Student: How does a binder grip a site where exposed hydrophobic side chains lie among acidic ones? The target is a DUF1877 family protein from Agromyces, and the binder is a nanobody.

Target sequence: MGILFDYFTAPDDAGAASVLEHGPLGPGAEPVFPTVSTKGIDPTVGLGTAAALLTGRTFDEILADTAKSGPIADDGDGSIFVVEVDAVVSDAIADADETRLREVAVPWAQSEEFDGRADPADLAEFLIAIRSIALTARSDQAGLYCWICI

Starting nanobody: QVQLVESGGGSVQAGGSLRLSCAASGSIRSILAVGWFRQAPGKEREGVAALIRNYGLTYYADSVKGRFTVSLDNAKNTVYLQMNSLKPEDTALYYCAALLRLSDGSGDGGDYDYWGQGTQVTVSA

Computed backbone of the complex, before any changes:
């Protein structure tokens, strides 16, 4: 089982932190929050590269904006933690239309962090799914978060 | 591809200190975490410490908490393990390992993808 990245929308940090033990999909049959699951795309480096491409900013500029605080919850063991997706990143994705996301996925797949293993079509589908929950979060005045299980 | 080179091992008396280095090269942005592991003769390899890059998280085995500190120098792409108050039980071959963001969980030692050659630490009573 690889590293899991579950992106979800939640009303606030407390709501997002509450999923630490089980993840936003929860232990039951129904997700606790709207969730997009992936492997290998983390909210700082992976999504930060996509945001840089979408906005025309450098990766280092995006990374400096997104690396401001630690996780909102962690298990104290390095296995599970929850972070907020920085507004710079979530807004870049939410503001782009689907055509733009498909265009960005091509150079994004070539970025160093994927080590030549990323498929642009898969990345595009992922960005489109993230856009949907990012727009939901914006409409609900909620946050976008990521539950990370190593 | 990622390459890891450990250095800084050696012999010390109990109560002494050593600082290990793990210099990384290659696809640095692909590294999510760097872990330190150790293996004593006749024992299984065990995790000692880990640093999760970009998220401000570090973790330690109970046996080394308060004595060992892991840190990162981003400019040098080097992770350090500061080992204080060393005990004879800390004698082992110490490895650094990198966990990639794209890891599929197939590697040894908690599914870490790349491993250094190891550096020997020997602590005399």
């Amino acid at each position: 089982m690889g590293i899991l990245f579950d992106y979800f929308t939640a009303p606030d940090d407390a709501g997002a932190a509450s999923v630490l033990e089980h993840g936003p999909l929860g232990p039951g049959a129904e997700p606790v929050f709207p969730t997009v699951s992936t492997k290998g795309i983390d909210p700082t480096v992976g999504l930060g590269t996509a945001a840089a491409l979408l906005t025309g900013r450098t990766f280092d500029e995006i990374l400096a904006d997104t690396a401001k605080s630690g996780p909102i919850a962690d298990d104290g063991d390095g296995s599970i933690f929850v972070v907020e997706v920085d507004a710079v990143v979530s807004d870049a994705i939410a503001d782009a239309d689907e055509t733009r996301l498909r265009e960005v996925a091509v150079p994004w797949a070539q970025s160093e962090e994927f080590d030549g293993r990323a498929d642009p079509a898969d990345l595009a589908e992922f960005l489109i799914a993230i856009r949907s929950i990012a727009l939901t979060a914006r409409s609900d005045q909620a946050g976008l978060y990521c539950w990370i299980c190593i | 591809q990622v390459q890891l080179v450990e250095s800084g091992g050696g012999s010390v008396q109990a109560g002494g200190s050593l600082r290990l280095s793990c210099a990384a090269s290659g696809s640095i942005r692909s590294i999510l975490a760097v872990g330190w592991f150790r293996q004593a003769p006749g024992k299984e390899r065990e995790g000692v410490a880990a640093l999760i890059r970009n998220y401000g998280l570090t973790y330690y085995a109970d046996s080394v908490k308060g004595r060992f500190t892991v840190s990162l120098d981003n400019a040098k792409n080097t992770v350090y393990l500061q080992m204080n108050s060393l005990k004879p039980e800390d004698t082992a071959l110490y490895y650094c390992a990198a966990l990639l963001r794209l890891s599929d969980g197939s590697g040894d030692g908690g599914d870490y993808d790349y491993w250094g050659q190891g550096t020997q630490v020997t602590v005399s009573a």

Tutor: It has to cover the nonpolar surface without stranding charged groups away from water or a partner. Every structure and every effect on binding here comes from a model's assessment of the interface, not from measurement. Numbering is sequential along each chain, not an antibody scheme.

Student: Take R29H/S30Y in CDR1. What do the original residues touch, and what happens?

Tutor: Arg29 hydrogen-bonds to target Thr49, lies against Phe59 and Glu112, and forms a salt bridge with Glu113; Ser30 grazes both glutamates. Predicted binding is about the same, so the starting design remains the baseline. His29 keeps only Phe59, while Tyr30 meets both glutamates and hydrogen-bonds to their backbone. Gain may offset loss.

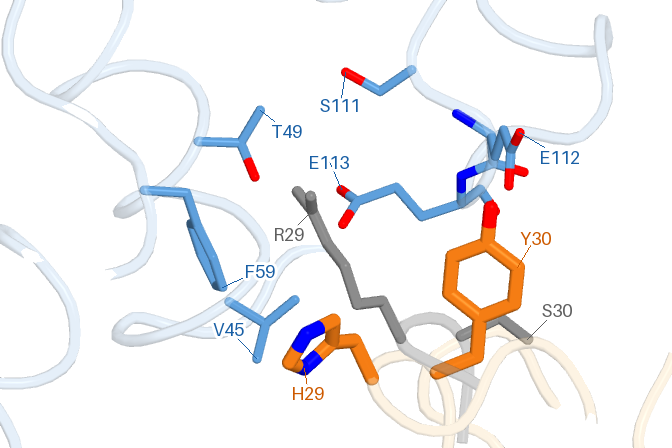
R29H/S30Y, with old side chains gray, new ones orange and target residues blue, including Thr49, Phe59, Glu112 and Glu113. Dashes in these pictures mark polar contacts in a single prediction; the discussion ignores those that don't recur across predictions.

Student: What about Y59H in CDR2?

Tutor: Tyr59 rests on the target loop of Gly76, Asp77 and Gly78. The substitution is expected neither to help nor to hurt. His59 touches only Asp77, but a hydrogen bond to that residue's backbone may compensate.

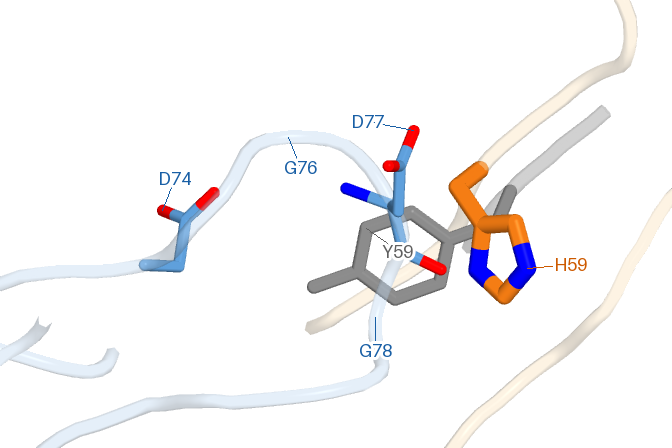
Y59H beside target Gly76, Asp77 and Gly78.

Student: And G109N in CDR3?

Tutor: Gly109 has no lasting contact with the target. Expected affinity holds steady, probably because Asn109 finds no partner either.

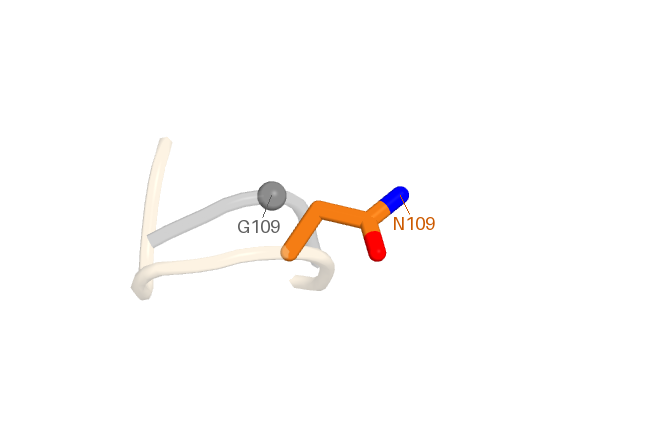
G109N, with no target residue near enough to draw.

Student: What does Y55F do in CDR2?

Tutor: Tyr55 sits among target Pro43, Thr44, Phe81, Val83 and Ile148, hydrogen-bonding to Asp42 and Thr44. This candidate is predicted to bind about as well as the baseline. Phe55 keeps the packing without the hydrogen bonds, suggesting that the ring matters more than the hydroxyl.

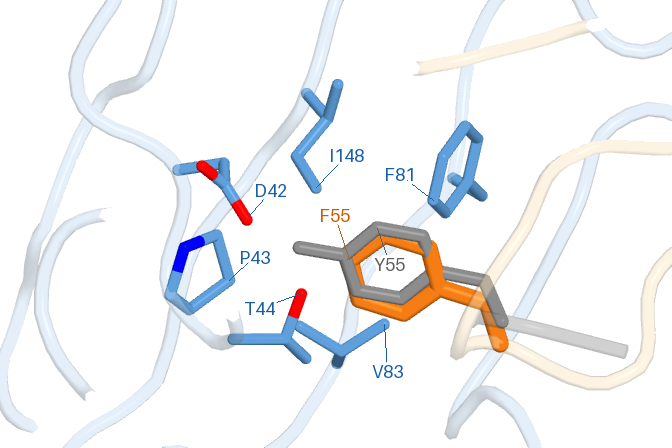
Y55F among target Asp42, Pro43, Thr44, Phe81, Val83 and Ile148.

Student: How does L57R fare, in the same loop?

Tutor: Leu57 touches target Pro71, Asp74 and Phe81. The modelled interface deteriorates. Arg57 keeps those neighbours and forms a salt bridge with Asp74, but the binder shifts, separating its Leu32 from target Ile150 and its Tyr55 from Val83. The charge pair apparently cannot repay the disturbed packing.

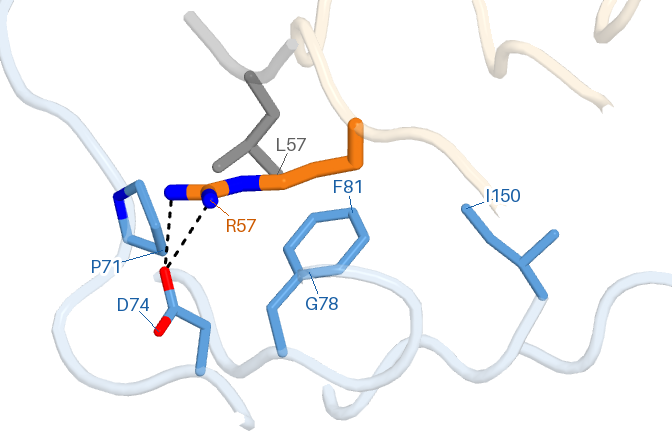
L57R near target Pro71, Asp74, Gly78 and Phe81.

Student: What of L57Y/R101Y?

Tutor: Besides that leucine, this replaces Arg101 of CDR3, which touches target Val45 and pairs with the charge of Asp42. The candidate is predicted to bind far worse. The binder moves, Tyr57 loses Asp74, and Tyr101 gives up Asp42 while reaching Glu113, Phe114 and Arg117. The lost salt bridge is a plausible cause, though neither substitution is isolated.

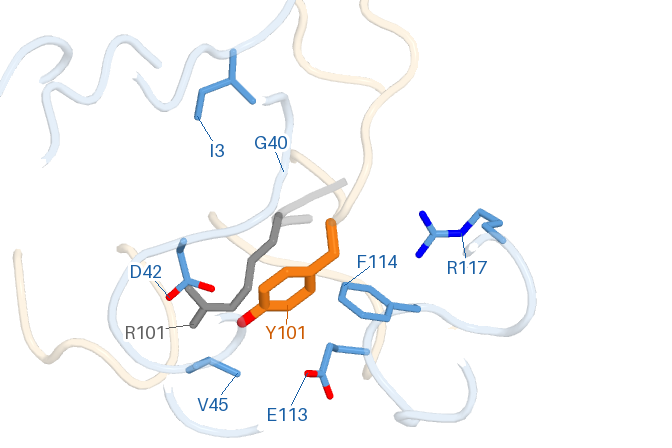
R101Y with target Asp42, Val45, Glu113, Phe114 and Arg117.

Student: And Y55R?

Tutor: The tyrosine ring covers the target patch around Phe81, Val83 and Ile148. Arginine is expected to reduce affinity sharply. No reliable binding arrangement emerges, perhaps because a flexible, charged side chain suits that nonpolar surface poorly.

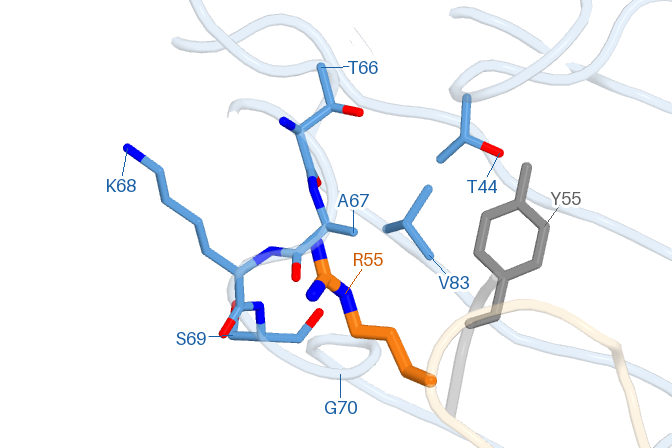
Y55R laid onto the baseline's pose, near target Thr44, Ser69, Gly70 and Val83.

Student: What happens with S27G/L99F?

Tutor: Ser27 in CDR1 touches target Glu112, and Leu99 in CDR3 touches Ile3. The pair is expected to hurt. Gly27 makes a backbone hydrogen bond to Glu112 and Phe99 still meets Ile3, but binder Tyr55 loses its bond to the Thr44 backbone. Since Phe55 manages without that bond, the contacts do not really explain the result.

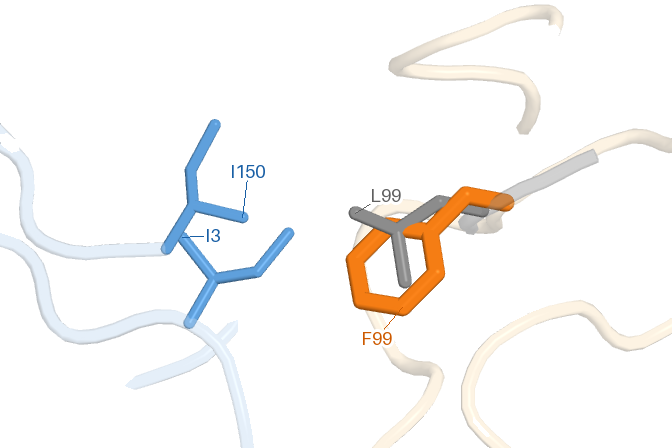
L99F beside target Ile3 and Ile150.

Student: How about I52T/N54G in CDR2?

Tutor: Ile52 leans on target Phe81, while Asn54 only brushes Thr44, Val45 and Leu63. Here the modelled interface deteriorates greatly. Thr52 leaves Phe81 and scarcely reaches Ile150, Gly54 just skims Thr44, and binder Tyr59 loses Gly76 and Gly78. Lost hydrophobic contact or a looser loop could be responsible; the two cannot be separated.

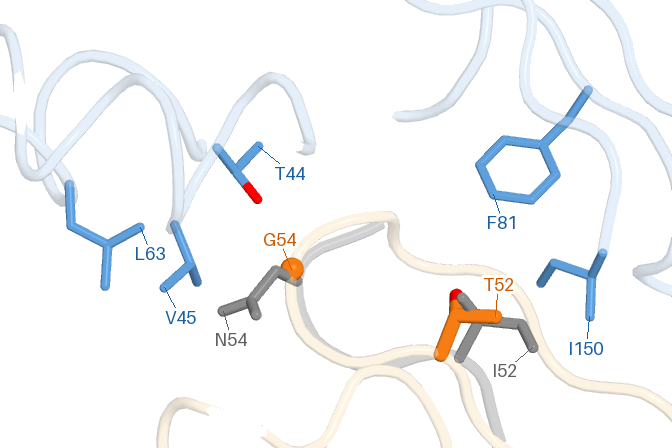
I52T/N54G with target Thr44, Val45, Leu63, Phe81 and Ile150.

Student: What does Y55N give?

Tutor: Tyr55 offers both ring packing and hydrogen bonds to target Asp42 and Thr44. With asparagine, the nanobody is predicted to bind much worse, and its placement becomes uncertain. A short amide can form hydrogen bonds, but presumably cannot fill the ring's space.

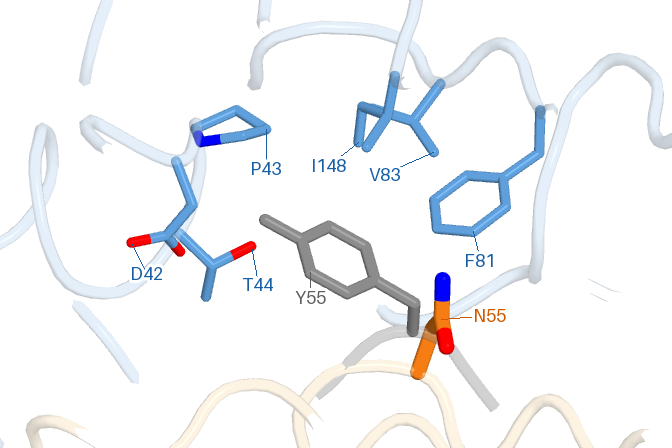
Y55N among target Asp42, Thr44, Phe81, Val83 and Ile148.

Student: And Y55R/L100H?

Tutor: Along with Tyr55 on its hydrophobic patch, this changes CDR3's Leu100, which lightly touches target Ile3. It is expected to hurt badly, and no dependable complex is modelled. Y55R alone does likewise, so His100 evidently offers no rescue.

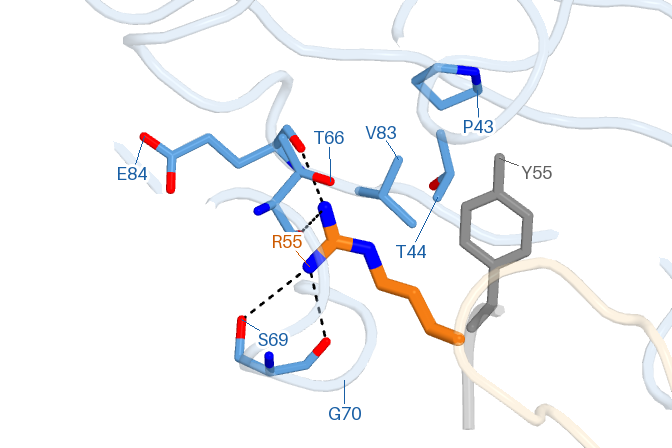
Y55R near target Pro43, Thr44, Gly70 and Val83.

Student: What about Y59S?

Tutor: This removes the ring lying along target Gly76 to Gly78. Predicted affinity is essentially unchanged. Like histidine, Ser59 touches Asp77 and hydrogen-bonds to its backbone, so a large side chain seems optional here.

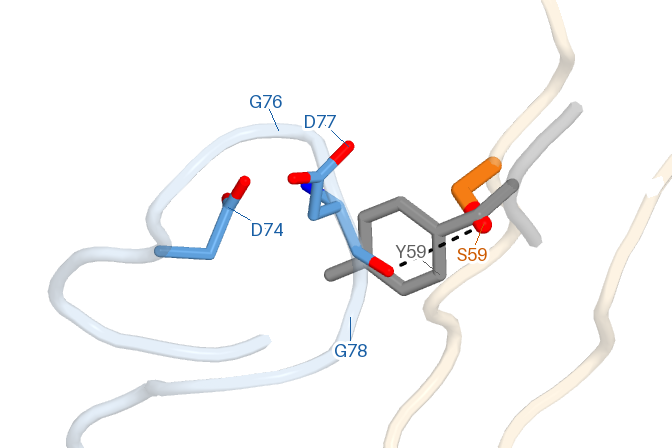
Y59S beside target Gly76, Asp77 and Gly78.

Student: How does Y55W compare with the baseline?

Tutor: Tyrosine spans the target from Asp42 and Thr44 to Phe81 and Ile148. With tryptophan, the modelled interface is about as good. Trp55 retains the packing and adds Gly70, without tyrosine's hydrogen bonds. Elsewhere, binder Asn54 gains a hydrogen bond to Thr44 and binder Leu32 loses Ile150. An aromatic ring appears to be the shared requirement.

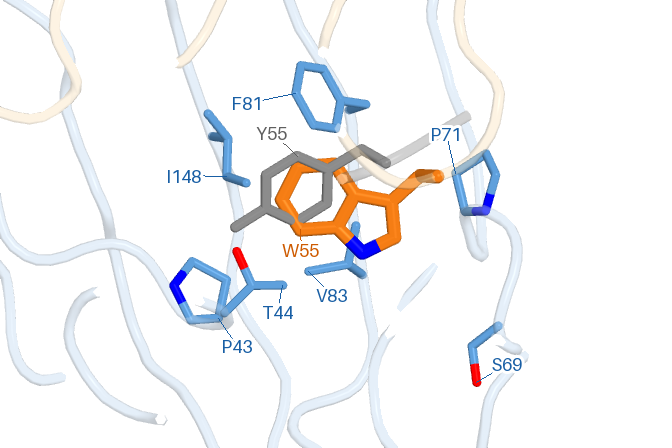
Y55W among target Pro43, Thr44, Phe81, Val83 and Ile148.

Student: And G26A/S103T?

Tutor: Gly26 in CDR1 grazes target Glu112, and Ser103 in CDR3 rests on Ile3. Little change in binding is expected. Ala26 has no stable contact and Thr103 only brushes Met1 and Gly2. In possible compensation, binder Ser27 hydrogen-bonds to Glu112 and binder Arg29 reaches Val45. The baseline is still the starting design.

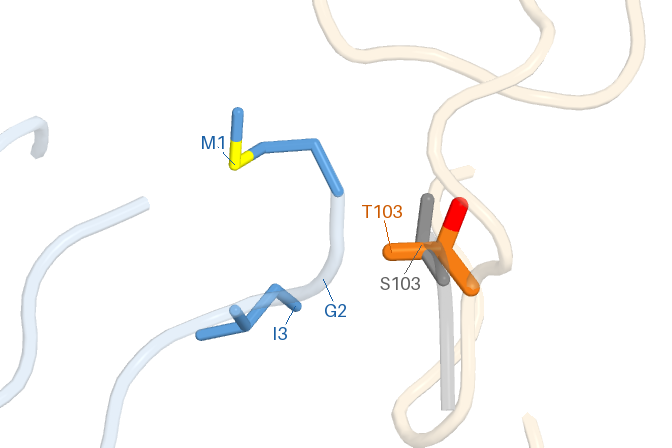
S103T near target Met1, Gly2 and Ile3.

Student: What does S30K do?

Tutor: Ser30 hardly reaches target Glu112 and Glu113. Lysine is expected to enhance affinity, and this candidate becomes the baseline. Lys30 lies against Glu113 and forms a salt bridge with Asp115. Its length and positive charge probably suit this acidic stretch, with binder Arg29 still in place.

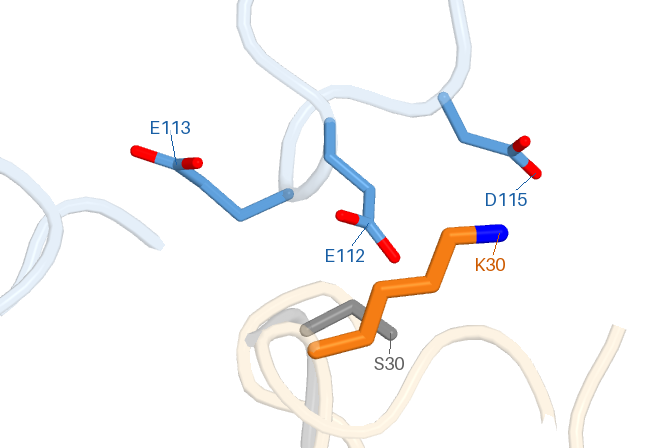
S30K beside target Glu112, Glu113 and Asp115.

Student: With Lys30 carried forward, what about N54F?

Tutor: In this baseline, Asn54 sits against target Thr44. The candidate is predicted to bind far worse and is dropped. Phe54 contacts Thr44, Val45 and Leu63, yet neighbouring Tyr55 loses target Ile148. The added bulk may unseat the more important ring.

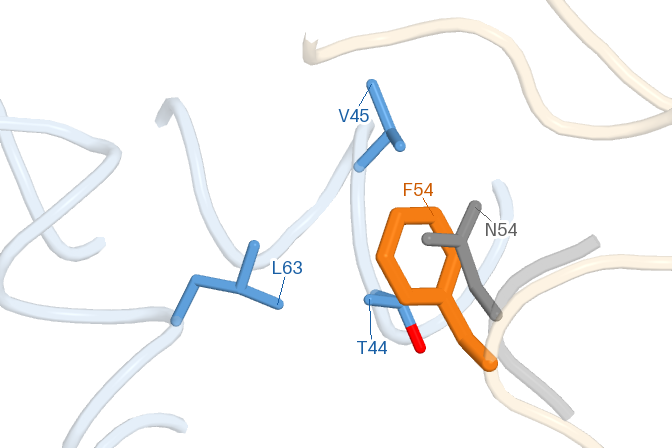
N54F with target Thr44, Val45 and Leu63.

Student: And L57V/D104T?

Tutor: Leu57 contacts target Pro71, Asp74 and Phe81, while Asp104 in CDR3 shares a backbone-to-backbone hydrogen bond with Met1. The modelled interface improves, and both substitutions join the baseline. Val57 keeps Pro71 and Phe81, and Thr104 only skims Met1 and Arg117. Binder Ile52 gains Ile150 and Tyr55 packs against Asp42, although Tyr59 loses Gly76 and Gly78. Valine may let CDR2 settle, or removing a negative charge may suit an acidic target; neither can take sole credit.

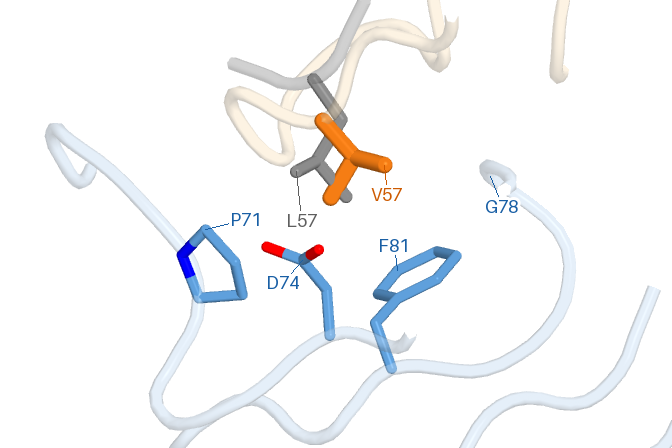
L57V near target Pro71, Asp74, Gly78 and Phe81.

Student: Which design comes out best overall?

Tutor: S30K/L57V/D104T, which is predicted to bind better than the start and has a confidently modelled interface.

Final nanobody: QVQLVESGGGSVQAGGSLRLSCAASGSIRKILAVGWFRQAPGKEREGVAALIRNYGVTYYADSVKGRFTVSLDNAKNTVYLQMNSLKPEDTALYYCAALLRLSTGSGDGGDYDYWGQGTQVTVSA

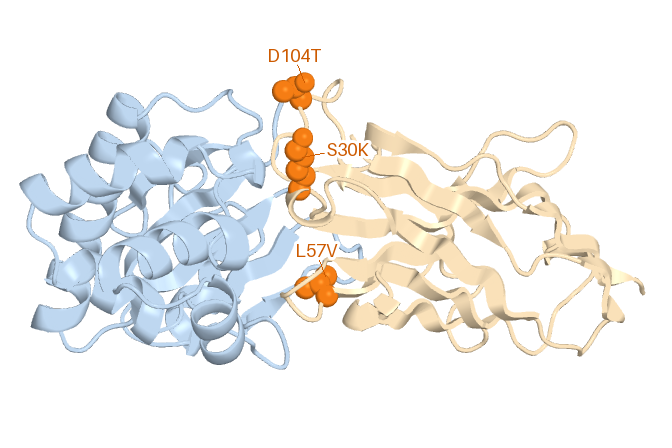
The final complex, with the target pale blue, the binder pale orange and the S30K/L57V/D104T side chains as orange spheres.

Student: So what does this target want from a binder?

Tutor: The predictions favor an aromatic ring at binder position 55, against target Pro43, Thr44, Phe81, Val83 and Ile148. Around it they favor modest aliphatic side chains: Ile52 and Val57 on target Phe81, Leu32 and Leu99 on Ile3, and Leu102 on Phe114. Positive charges meet the target's acids, with Arg29 at Glu113, Lys30 at Asp115 and Arg101 at Asp42, though only the lysine's benefit is isolated. Binder position 59 tolerates smaller polar residues.

They disfavor arginine or asparagine at binder position 55, a bulky ring at 54 and arginine at 57. A new contact seems a poor trade whenever it disturbs the packing of that central ring.